The target was the bacterial transcription elongation factor GreA.

Target sequence: MDNHNDKIQFTPSGLEELKTELTELKDLKLPSAIERVARARDFGDLSENAEYHAAKEELSFIEGRLEELEDIIAKAQVVGSPSHGSIDIGCKVTIDLNGSEHTYEIVGDWEADPLKKKISHTSPLGQALLGKKKGESVEFEAPAGKVVYKIKKIH

Starting minibinder sequence: MSPLLARLKFEIHLVVYEIDVEFGELDEARPALFVMLGIDPRNASEKDLEAFDALLRQYRRQRQ

Predicted structure:
Amino acid sequence: MDNHNDKIQFTPSGLEELKTELTELKDLKLPSAIERVARARDFGDLSENAEYHAAKEELSFIEGRLEELEDIIAKAQVVGSPSHGSIDIGCKVTIDLNGSEHTYEIVGDWEADPLKKKISHTSPLGQALLGKKKGESVEFEAPAGKVVYKIKKIH
Amino acid sequence: MSPLLARLKFEIHLVVYEIDVEFGELDEARPALFVMLGIDPRNASEKDLEAFDALLRQYRRQRQ
Repeated sequence: MDNHNDKIQFTPSGLEELKTELTELKDLKLPSAIERVARARDFGDLSENAEYHAAKEELSFIEGRLEELEDIIAKAQVVGSPSHGSIDIGCKVTIDLNGSEHTYEIVGDWEADPLKKKISHTSPLGQALLGKKKGESVEFEAPAGKVVYKIKKIH
Repeated sequence: MSPLLARLKFEIHLVVYEIDVEFGELDEARPALFVMLGIDPRNASEKDLEAFDALLRQYRRQRQ
């Protein structure tokens, strides 16, 4: 049995967004930050030069983000097919809870954004929804107790 | 780590190092450069320092 614990699951679009950010950092932000450091040296006295220190901080942020993105992308596994008849990563799902409809997109851990209704496939709600079909009831454990909803539509 | 990322990280720290050296300031970037090259920044050998200098000369020639 293969061990997939080292892989990070993404939708195709989510991975493309990360690759676009990596390219922007390498091609646009890093050269700009290097230029900013070079211009700041013209102010002299580096120990008292707030612009030099700010520019170095920007370089440090860019370096850290480059490392993080490369590691994530190297571990990435593109998954999900919205053409399935059951819920899988990449699906958008409408559920009914006590007469209220909620629409979520099932995404990878790194794409999760509760404000945009993107829930991780590893979250309690995501796990409860995976593999279910339209019309099924889903039960999961929330901090306040068990919650039951019905799957209304898989988009 | 990819070869491209390794090169980018080296260039980031080299830029800061060269400016710090130009102004005689604290060499905060040098320890990072040494670690990237496998050099113990607290116990760099004479051969390690010569290899570092050779890399600096090579990098400066490429930049013009």

All structures and binding outcomes described here were predicted by computation, and none was measured in an experiment.

## Candidate 1

Leu5Arg+Arg63Lys was strongly disfavored by the calculation relative to the starting binder. Leu5, in the binder's first helix, had rested against target Leu66, Glu67 and Glu70, while binder Arg63, in the third helix, had no lasting contact. The variant could not be placed reliably. Lost leucine packing was a plausible cause, although the swaps were not separated.

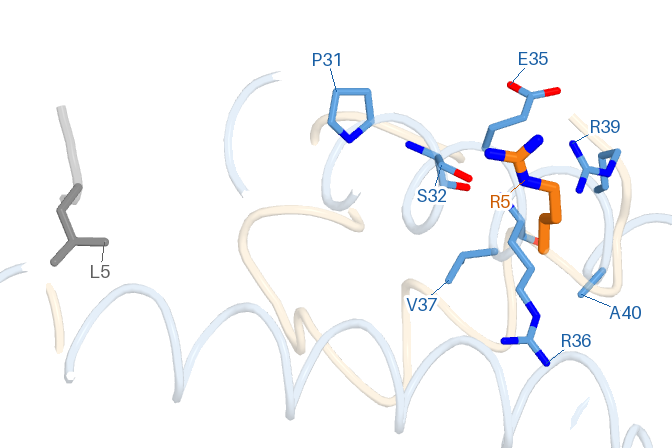
Leu5Arg overlaid on the earlier pose, with the old side chain gray, the new one orange and target residues, including Glu35, Arg36 and Arg39, blue. Throughout, dashed lines are the polar contacts of just the one model drawn; the text counts only contacts that most of the models share.

## Candidate 2

Leu8His+Glu28Lys was predicted to be very damaging. Binder Leu8 had packed against target Lys26 and Leu30, and Glu28, in the binder's second helix, had formed a salt bridge with target Lys56. No dependable pose emerged. Histidine may have suited the greasy contact poorly, or the new lysine may have repelled the target's.

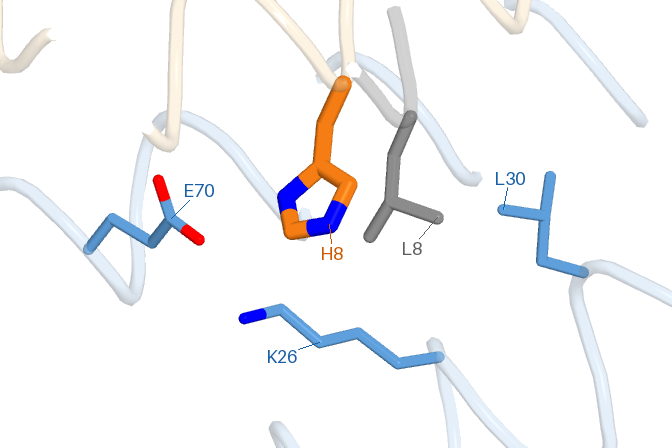
Leu8His with target Lys26, Leu30 and Glu70.

## Candidate 3

Lys9Arg+Val16Asn, both in the first helix, was expected to reduce affinity sharply. Binder Lys9 had lain against target Glu63 and paired with target Glu67, while binder Val16 had packed against target Lys56. Arginine kept the charge and asparagine roughly kept the size, yet the binding position became uncertain.

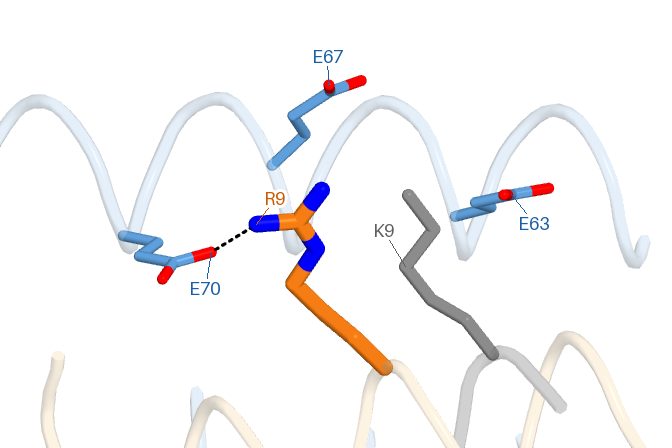
Lys9Arg with target Glu63, Glu67 and Glu70.

## Candidate 4

The calculation heavily disfavored Val16Asn+Glu25Ala. Besides replacing the valine next to target Lys56, it shortened a binder loop residue that had leaned on target Leu46. Again there was no trustworthy pose. The repeat cast suspicion on asparagine at binder position 16 without isolating it.

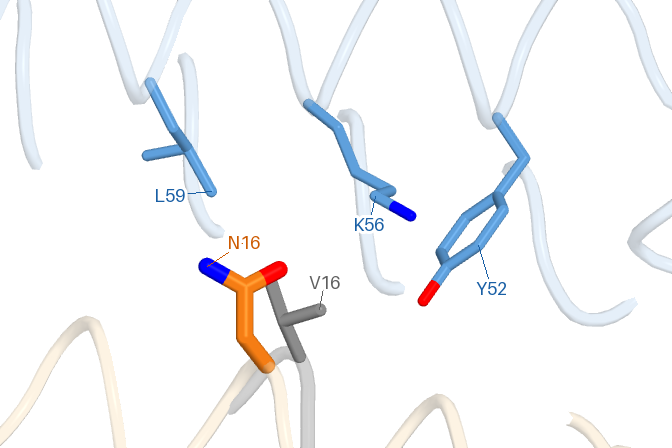
Val16Asn overlaid on the earlier pose, with target Tyr52, Lys56 and Leu59.

## Candidate 5

Glu25Arg+Ala32His was expected to enhance affinity and became the running best. Binder Arg25 kept the contact with target Leu46 and added a hydrogen bond to target Ser47, despite lying near the positive target Lys56. Binder Leu8 also gained packing against target Leu66. Position 32, in the binder's second helix, had no stable contact before or after. Arginine's long reach may have helped, but the gain belonged to the pair.

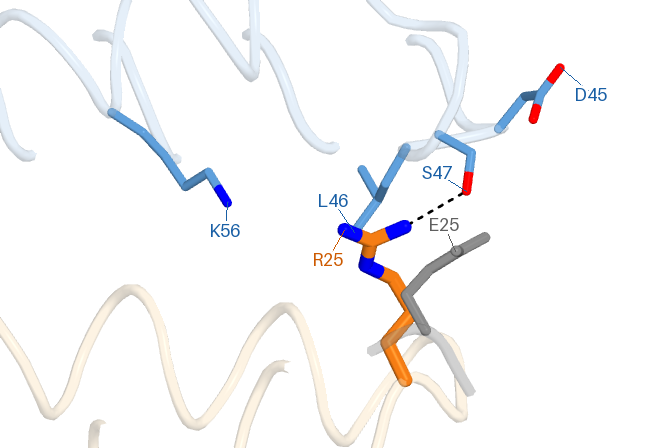
Glu25Arg with target Asp45, Leu46, Ser47 and Lys56.

## Candidate 6

Phe23Glu+Arg25Glu was disfavored by the calculation against the new running best. Binder Phe23 had covered target Arg41, Gly44 and Leu46; glutamate formed a salt bridge to that arginine but left the glycine. Binder Glu25 gave up its loop contacts and sat near the negative target Asp45. Lost ring packing and repulsion may have outweighed the added salt bridges, including one from binder Glu28 to target Lys56.

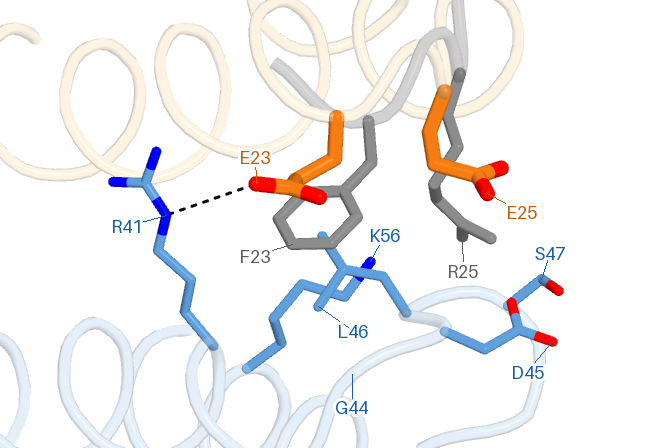
Phe23Glu+Arg25Glu with target Arg41, Gly44, Asp45, Leu46, Ser47 and Lys56.

## Candidate 7

Ile12Met+Val16Leu was predicted to be tolerated, without displacing the running best. Binder Met12 kept isoleucine's contacts with target Leu30, Leu59 and Glu63, and the longer binder Leu16 reached target Leu59 as well as Lys56. Losses elsewhere perhaps offset this: binder Val15 left target Ile34, and the hydrogen bonds from binder Asp20 and Arg25 to target Tyr52 and Ser47 disappeared.

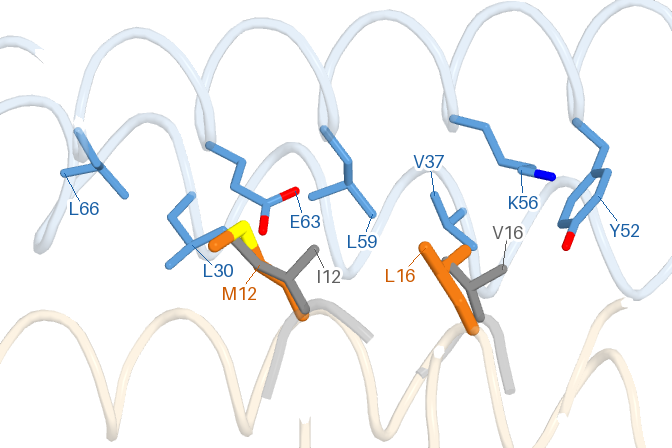
Ile12Met+Val16Leu with target Leu30, Lys56, Leu59 and Glu63.

## Candidate 8

For Ile12Met+Arg25Tyr, a large reduction in affinity was expected. Tyrosine replaced the flexible arginine beside target Leu46 and Ser47, and no convincing complex was found. Since methionine had just been tolerated, the rigid ring or the combination seemed the likelier problem.

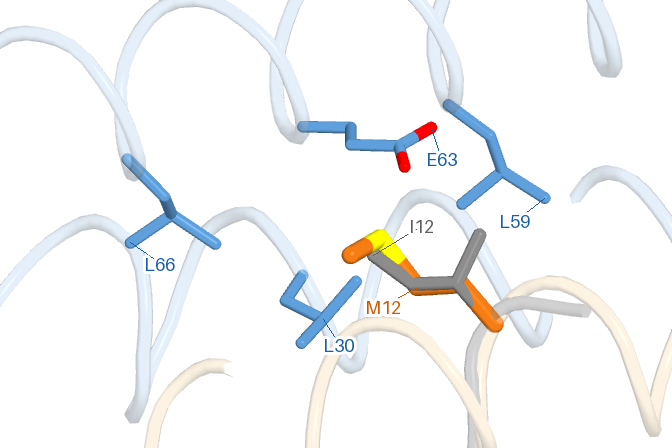
Ile12Met with target Leu30, Leu59, Glu63 and Leu66.

## Candidate 9

Val16Leu+Ala54Arg left expected affinity about unchanged and was not kept. Binder Leu16 again reached target Leu59, while the hydrogen bonds to target Tyr52 and Ser47 were lost. Position 54, in the binder's third helix, made no sustained contact with either side chain.

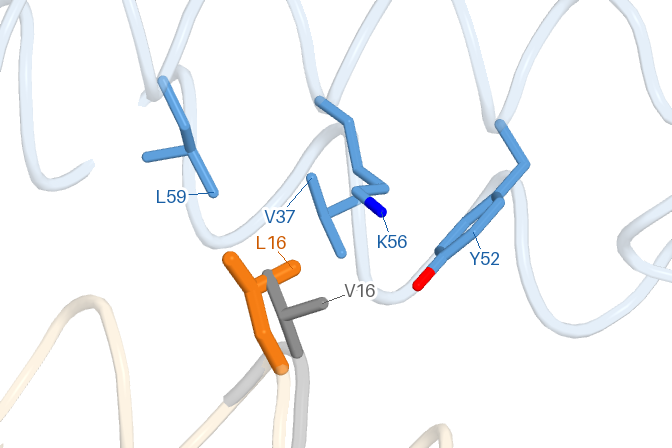
Val16Leu with target Val37, Tyr52, Lys56 and Leu59.

## Candidate 10

The calculation neither favored nor disfavored Val16Leu+Leu33Ala, so the running best stood. The same exchange of hydrogen bonds for leucine packing appeared. Binder Leu33, in the second helix, had no regular target partner, which may explain why trimming it had little apparent cost.

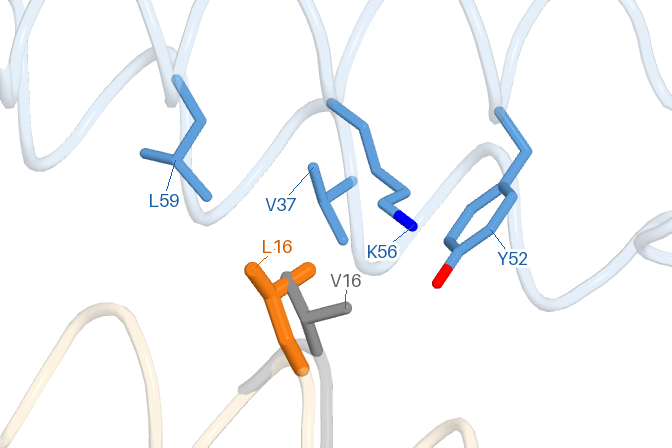
Val16Leu among target Val37, Tyr52, Lys56 and Leu59.

## Candidate 11

Ile12Met+Arg25Glu was predicted to be severely damaging. Binder Met12 retained isoleucine's partners, but binder Glu25 only grazed target Leu46 and Ser47, and binder Leu8 lost target Leu66. A looser hold at both places may have contributed, though the contacts did not fully explain so large a drop.

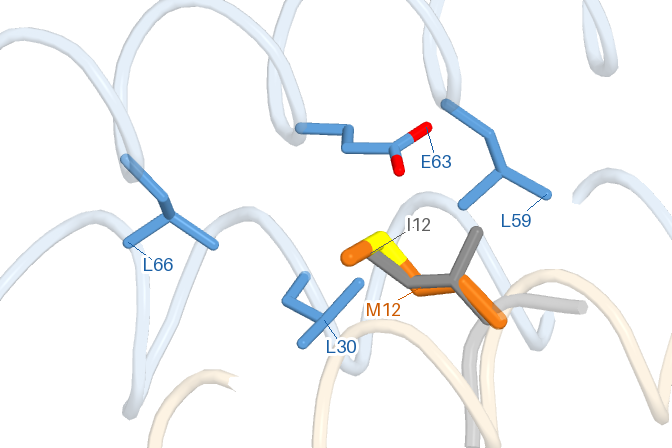
Ile12Met among target Leu30, Leu59, Glu63 and Leu66.

## Candidate 12

His13Ala+Phe23Glu was strongly disfavored by the calculation. Binder His13 had packed against target Glu63 and hydrogen-bonded to it, a bond that alanine's methyl group could not supply. The aromatic ring on target Arg41 and Leu46 went too. Weakening two sites along the first helix could explain why no reliable pose remained.

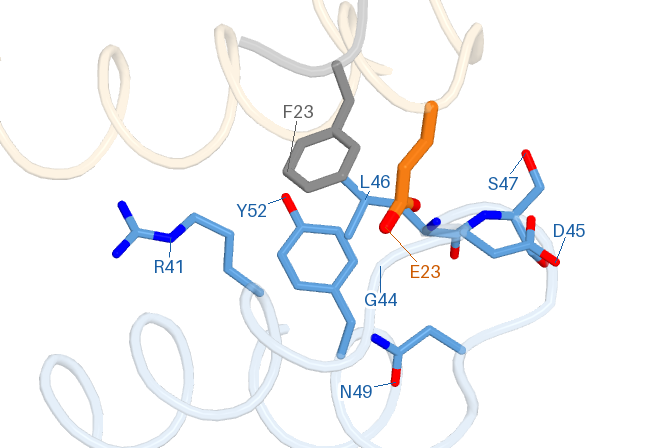
Phe23Glu overlaid on the earlier pose, with target Arg41, Gly44 and Leu46.

## Candidate 13

Leu4Thr+Glu22Asp was predicted to be tolerated but was not carried forward. Binder Thr4 merely brushed target Lys26, where leucine had packed, and binder Leu8 lost target Leu66. The shorter binder Asp22 preserved the salt bridge to target Arg41, suggesting that charge mattered more than length there.

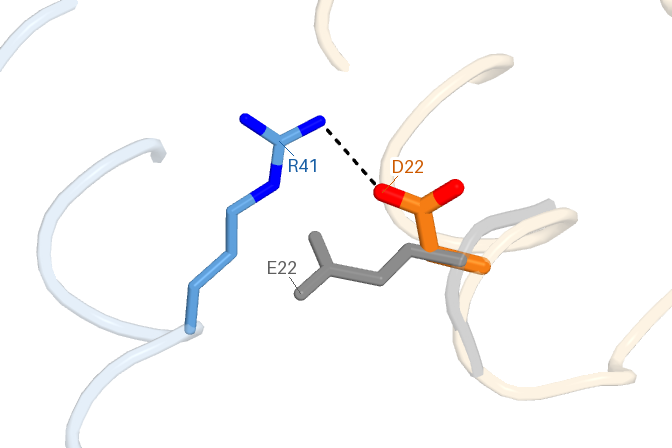
Glu22Asp with target Arg41.

## Candidate 14

Lys9Tyr+Ile19His was expected to reduce affinity greatly. In the running best, Lys9 formed salt bridges with target Glu63 and Glu67, and binder Ile19 nestled among target Val37, Arg41, Leu46 and Tyr52. The variant's placement was uncertain. Removing a complementary charge and putting a polar ring in a largely hydrophobic patch were both plausible costs.

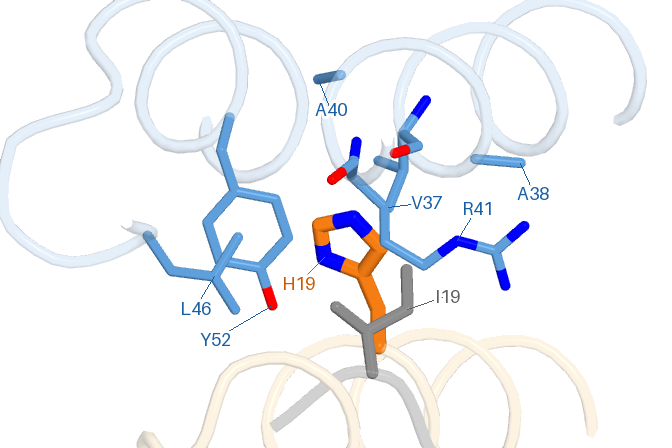
Ile19His overlaid on the earlier pose, with target Val37, Arg41, Leu46 and Tyr52.

## Candidate 15

Val16Leu+Phe34Asn was predicted to be highly advantageous and became the running best. Binder Leu16 packed against target Lys56 and Leu59, and the hydrogen bonds to target Tyr52 and Ser47 were again lost. Because the earlier candidates carrying this leucine had been neutral, Phe34Asn, alone or with it, probably made the difference. Position 34, in the binder's second helix, had no persistent target contact before or after, so the contacts left the gain unexplained.

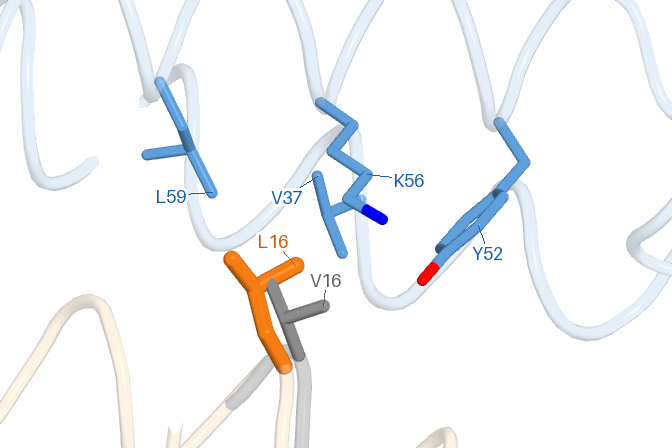
Val16Leu alongside target Val37, Tyr52, Lys56 and Leu59.

## Candidate 16

Against this running best, the calculation strongly disfavored Lys9Trp+Glu18Gln. Bulky, neutral tryptophan could not reproduce lysine's salt bridges to target Glu63 and Glu67, whereas binder Glu18 had only skimmed target Arg41. That made the lysine swap the likelier cause, though no dependable pose was available to check.

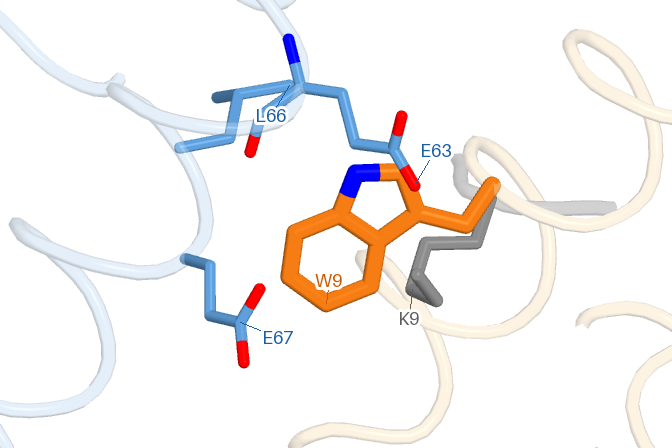
Lys9Trp with target Glu63, Leu66 and Glu67.

## Candidate 17

Leu16Ser+Arg25Asn was predicted to be tolerated, and the running best stayed. Both smaller side chains touched the target only lightly, and binder Leu8 lost target Leu66. In possible compensation, binder Val15 packed against target Val37, binder Glu18 formed a salt bridge with target Arg41, and binder Asp20 regained its hydrogen bond to target Tyr52.

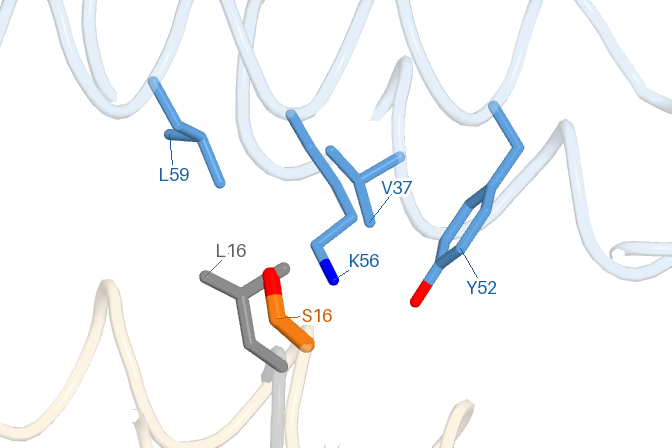
Leu16Ser with target Val37, Tyr52, Lys56 and Leu59.

## Candidate 18

With Ile12Met+His13Ala, reduced affinity was expected. Binder Met12 added a contact with target Leu59, which isoleucine no longer made in the running best. However, binder Ala13 lost histidine's hydrogen bond and packing with target Glu63, and binder Lys9 stopped packing against that glutamate. The weaker hold there probably outweighed the added contact.

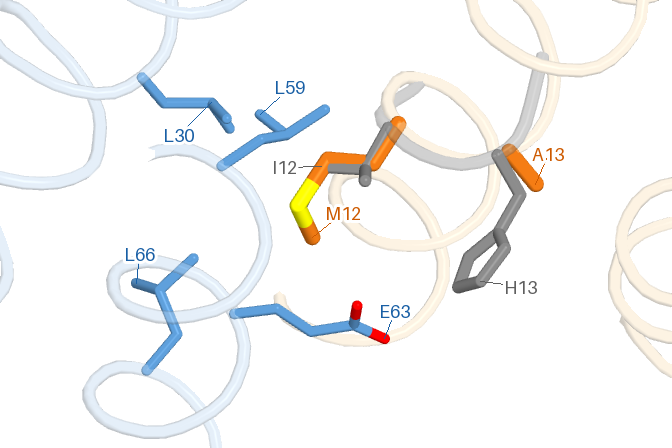
Ile12Met+His13Ala with target Leu30, Leu59, Glu63 and Leu66.

## Candidate 19

Arg25Glu+Glu50Ala was about neutral in the calculation and was not adopted. Binder Glu25 made only glancing contact with target Leu46, but the swap also removed a positive charge near target Lys56, so the effects may have cancelled. Arginine's hydrogen bond to target Ser47 was already absent from the running best. Binder position 50, in the third helix, had no lasting contact either way.

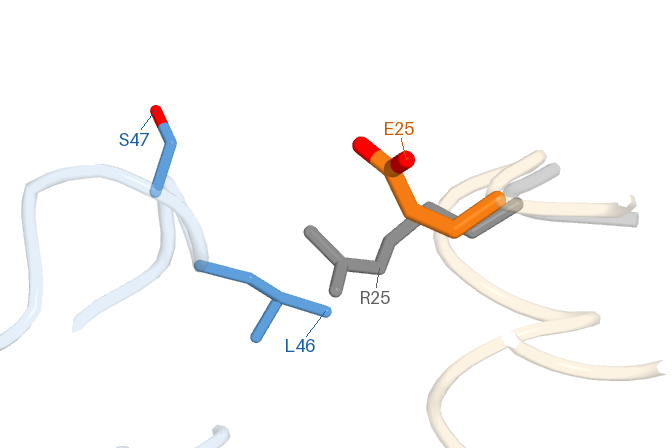
Arg25Glu with target Leu46 and Ser47.

## The resulting design

The overall best was candidate 15, carrying Val16Leu+Glu25Arg+Ala32His+Phe34Asn. The calculation favored it strongly over the start, and its interface was predicted with confidence.

Final sequence: MSPLLARLKFEIHLVLYEIDVEFGRLDEARPHLNVMLGIDPRNASEKDLEAFDALLRQYRRQRQ

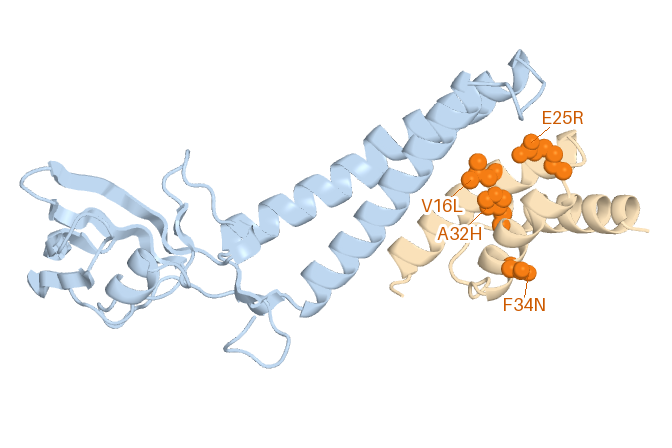
The whole final complex, with the target pale blue, the binder pale orange and the side chains that differ from the start as orange spheres.

## What the predictions favored

The predictions favored a binder whose first helix carried the interface with a stripe of hydrophobic side chains. Binder Leu5, Leu8 and Ile12 covered the region around target Leu30 and Leu66, binder Val15 met target Ile34, and binder Ile19 and Phe23 filled the patch around target Val37, Arg41, Leu46 and Tyr52. Beside this stripe, the favored design kept lysine at binder position 9 for target Glu63 and Glu67, a hydrogen-bonding histidine at 13, and an acid at 22 for target Arg41.

Binder positions 16 and 25 depended on context. Valine, leucine or serine could serve at 16, and arginine, asparagine or sometimes glutamate at 25. The largest predicted gain came with asparagine at binder position 34, so residues outside the interface also deserved attention.

Because the swaps came in pairs, the choices to avoid remained inferences: charged or polar replacements at binder positions 5, 8, 19 and 23, aromatic rings at 9, alanine at 13, asparagine at 16, tyrosine at 25 and possibly lysine at 28.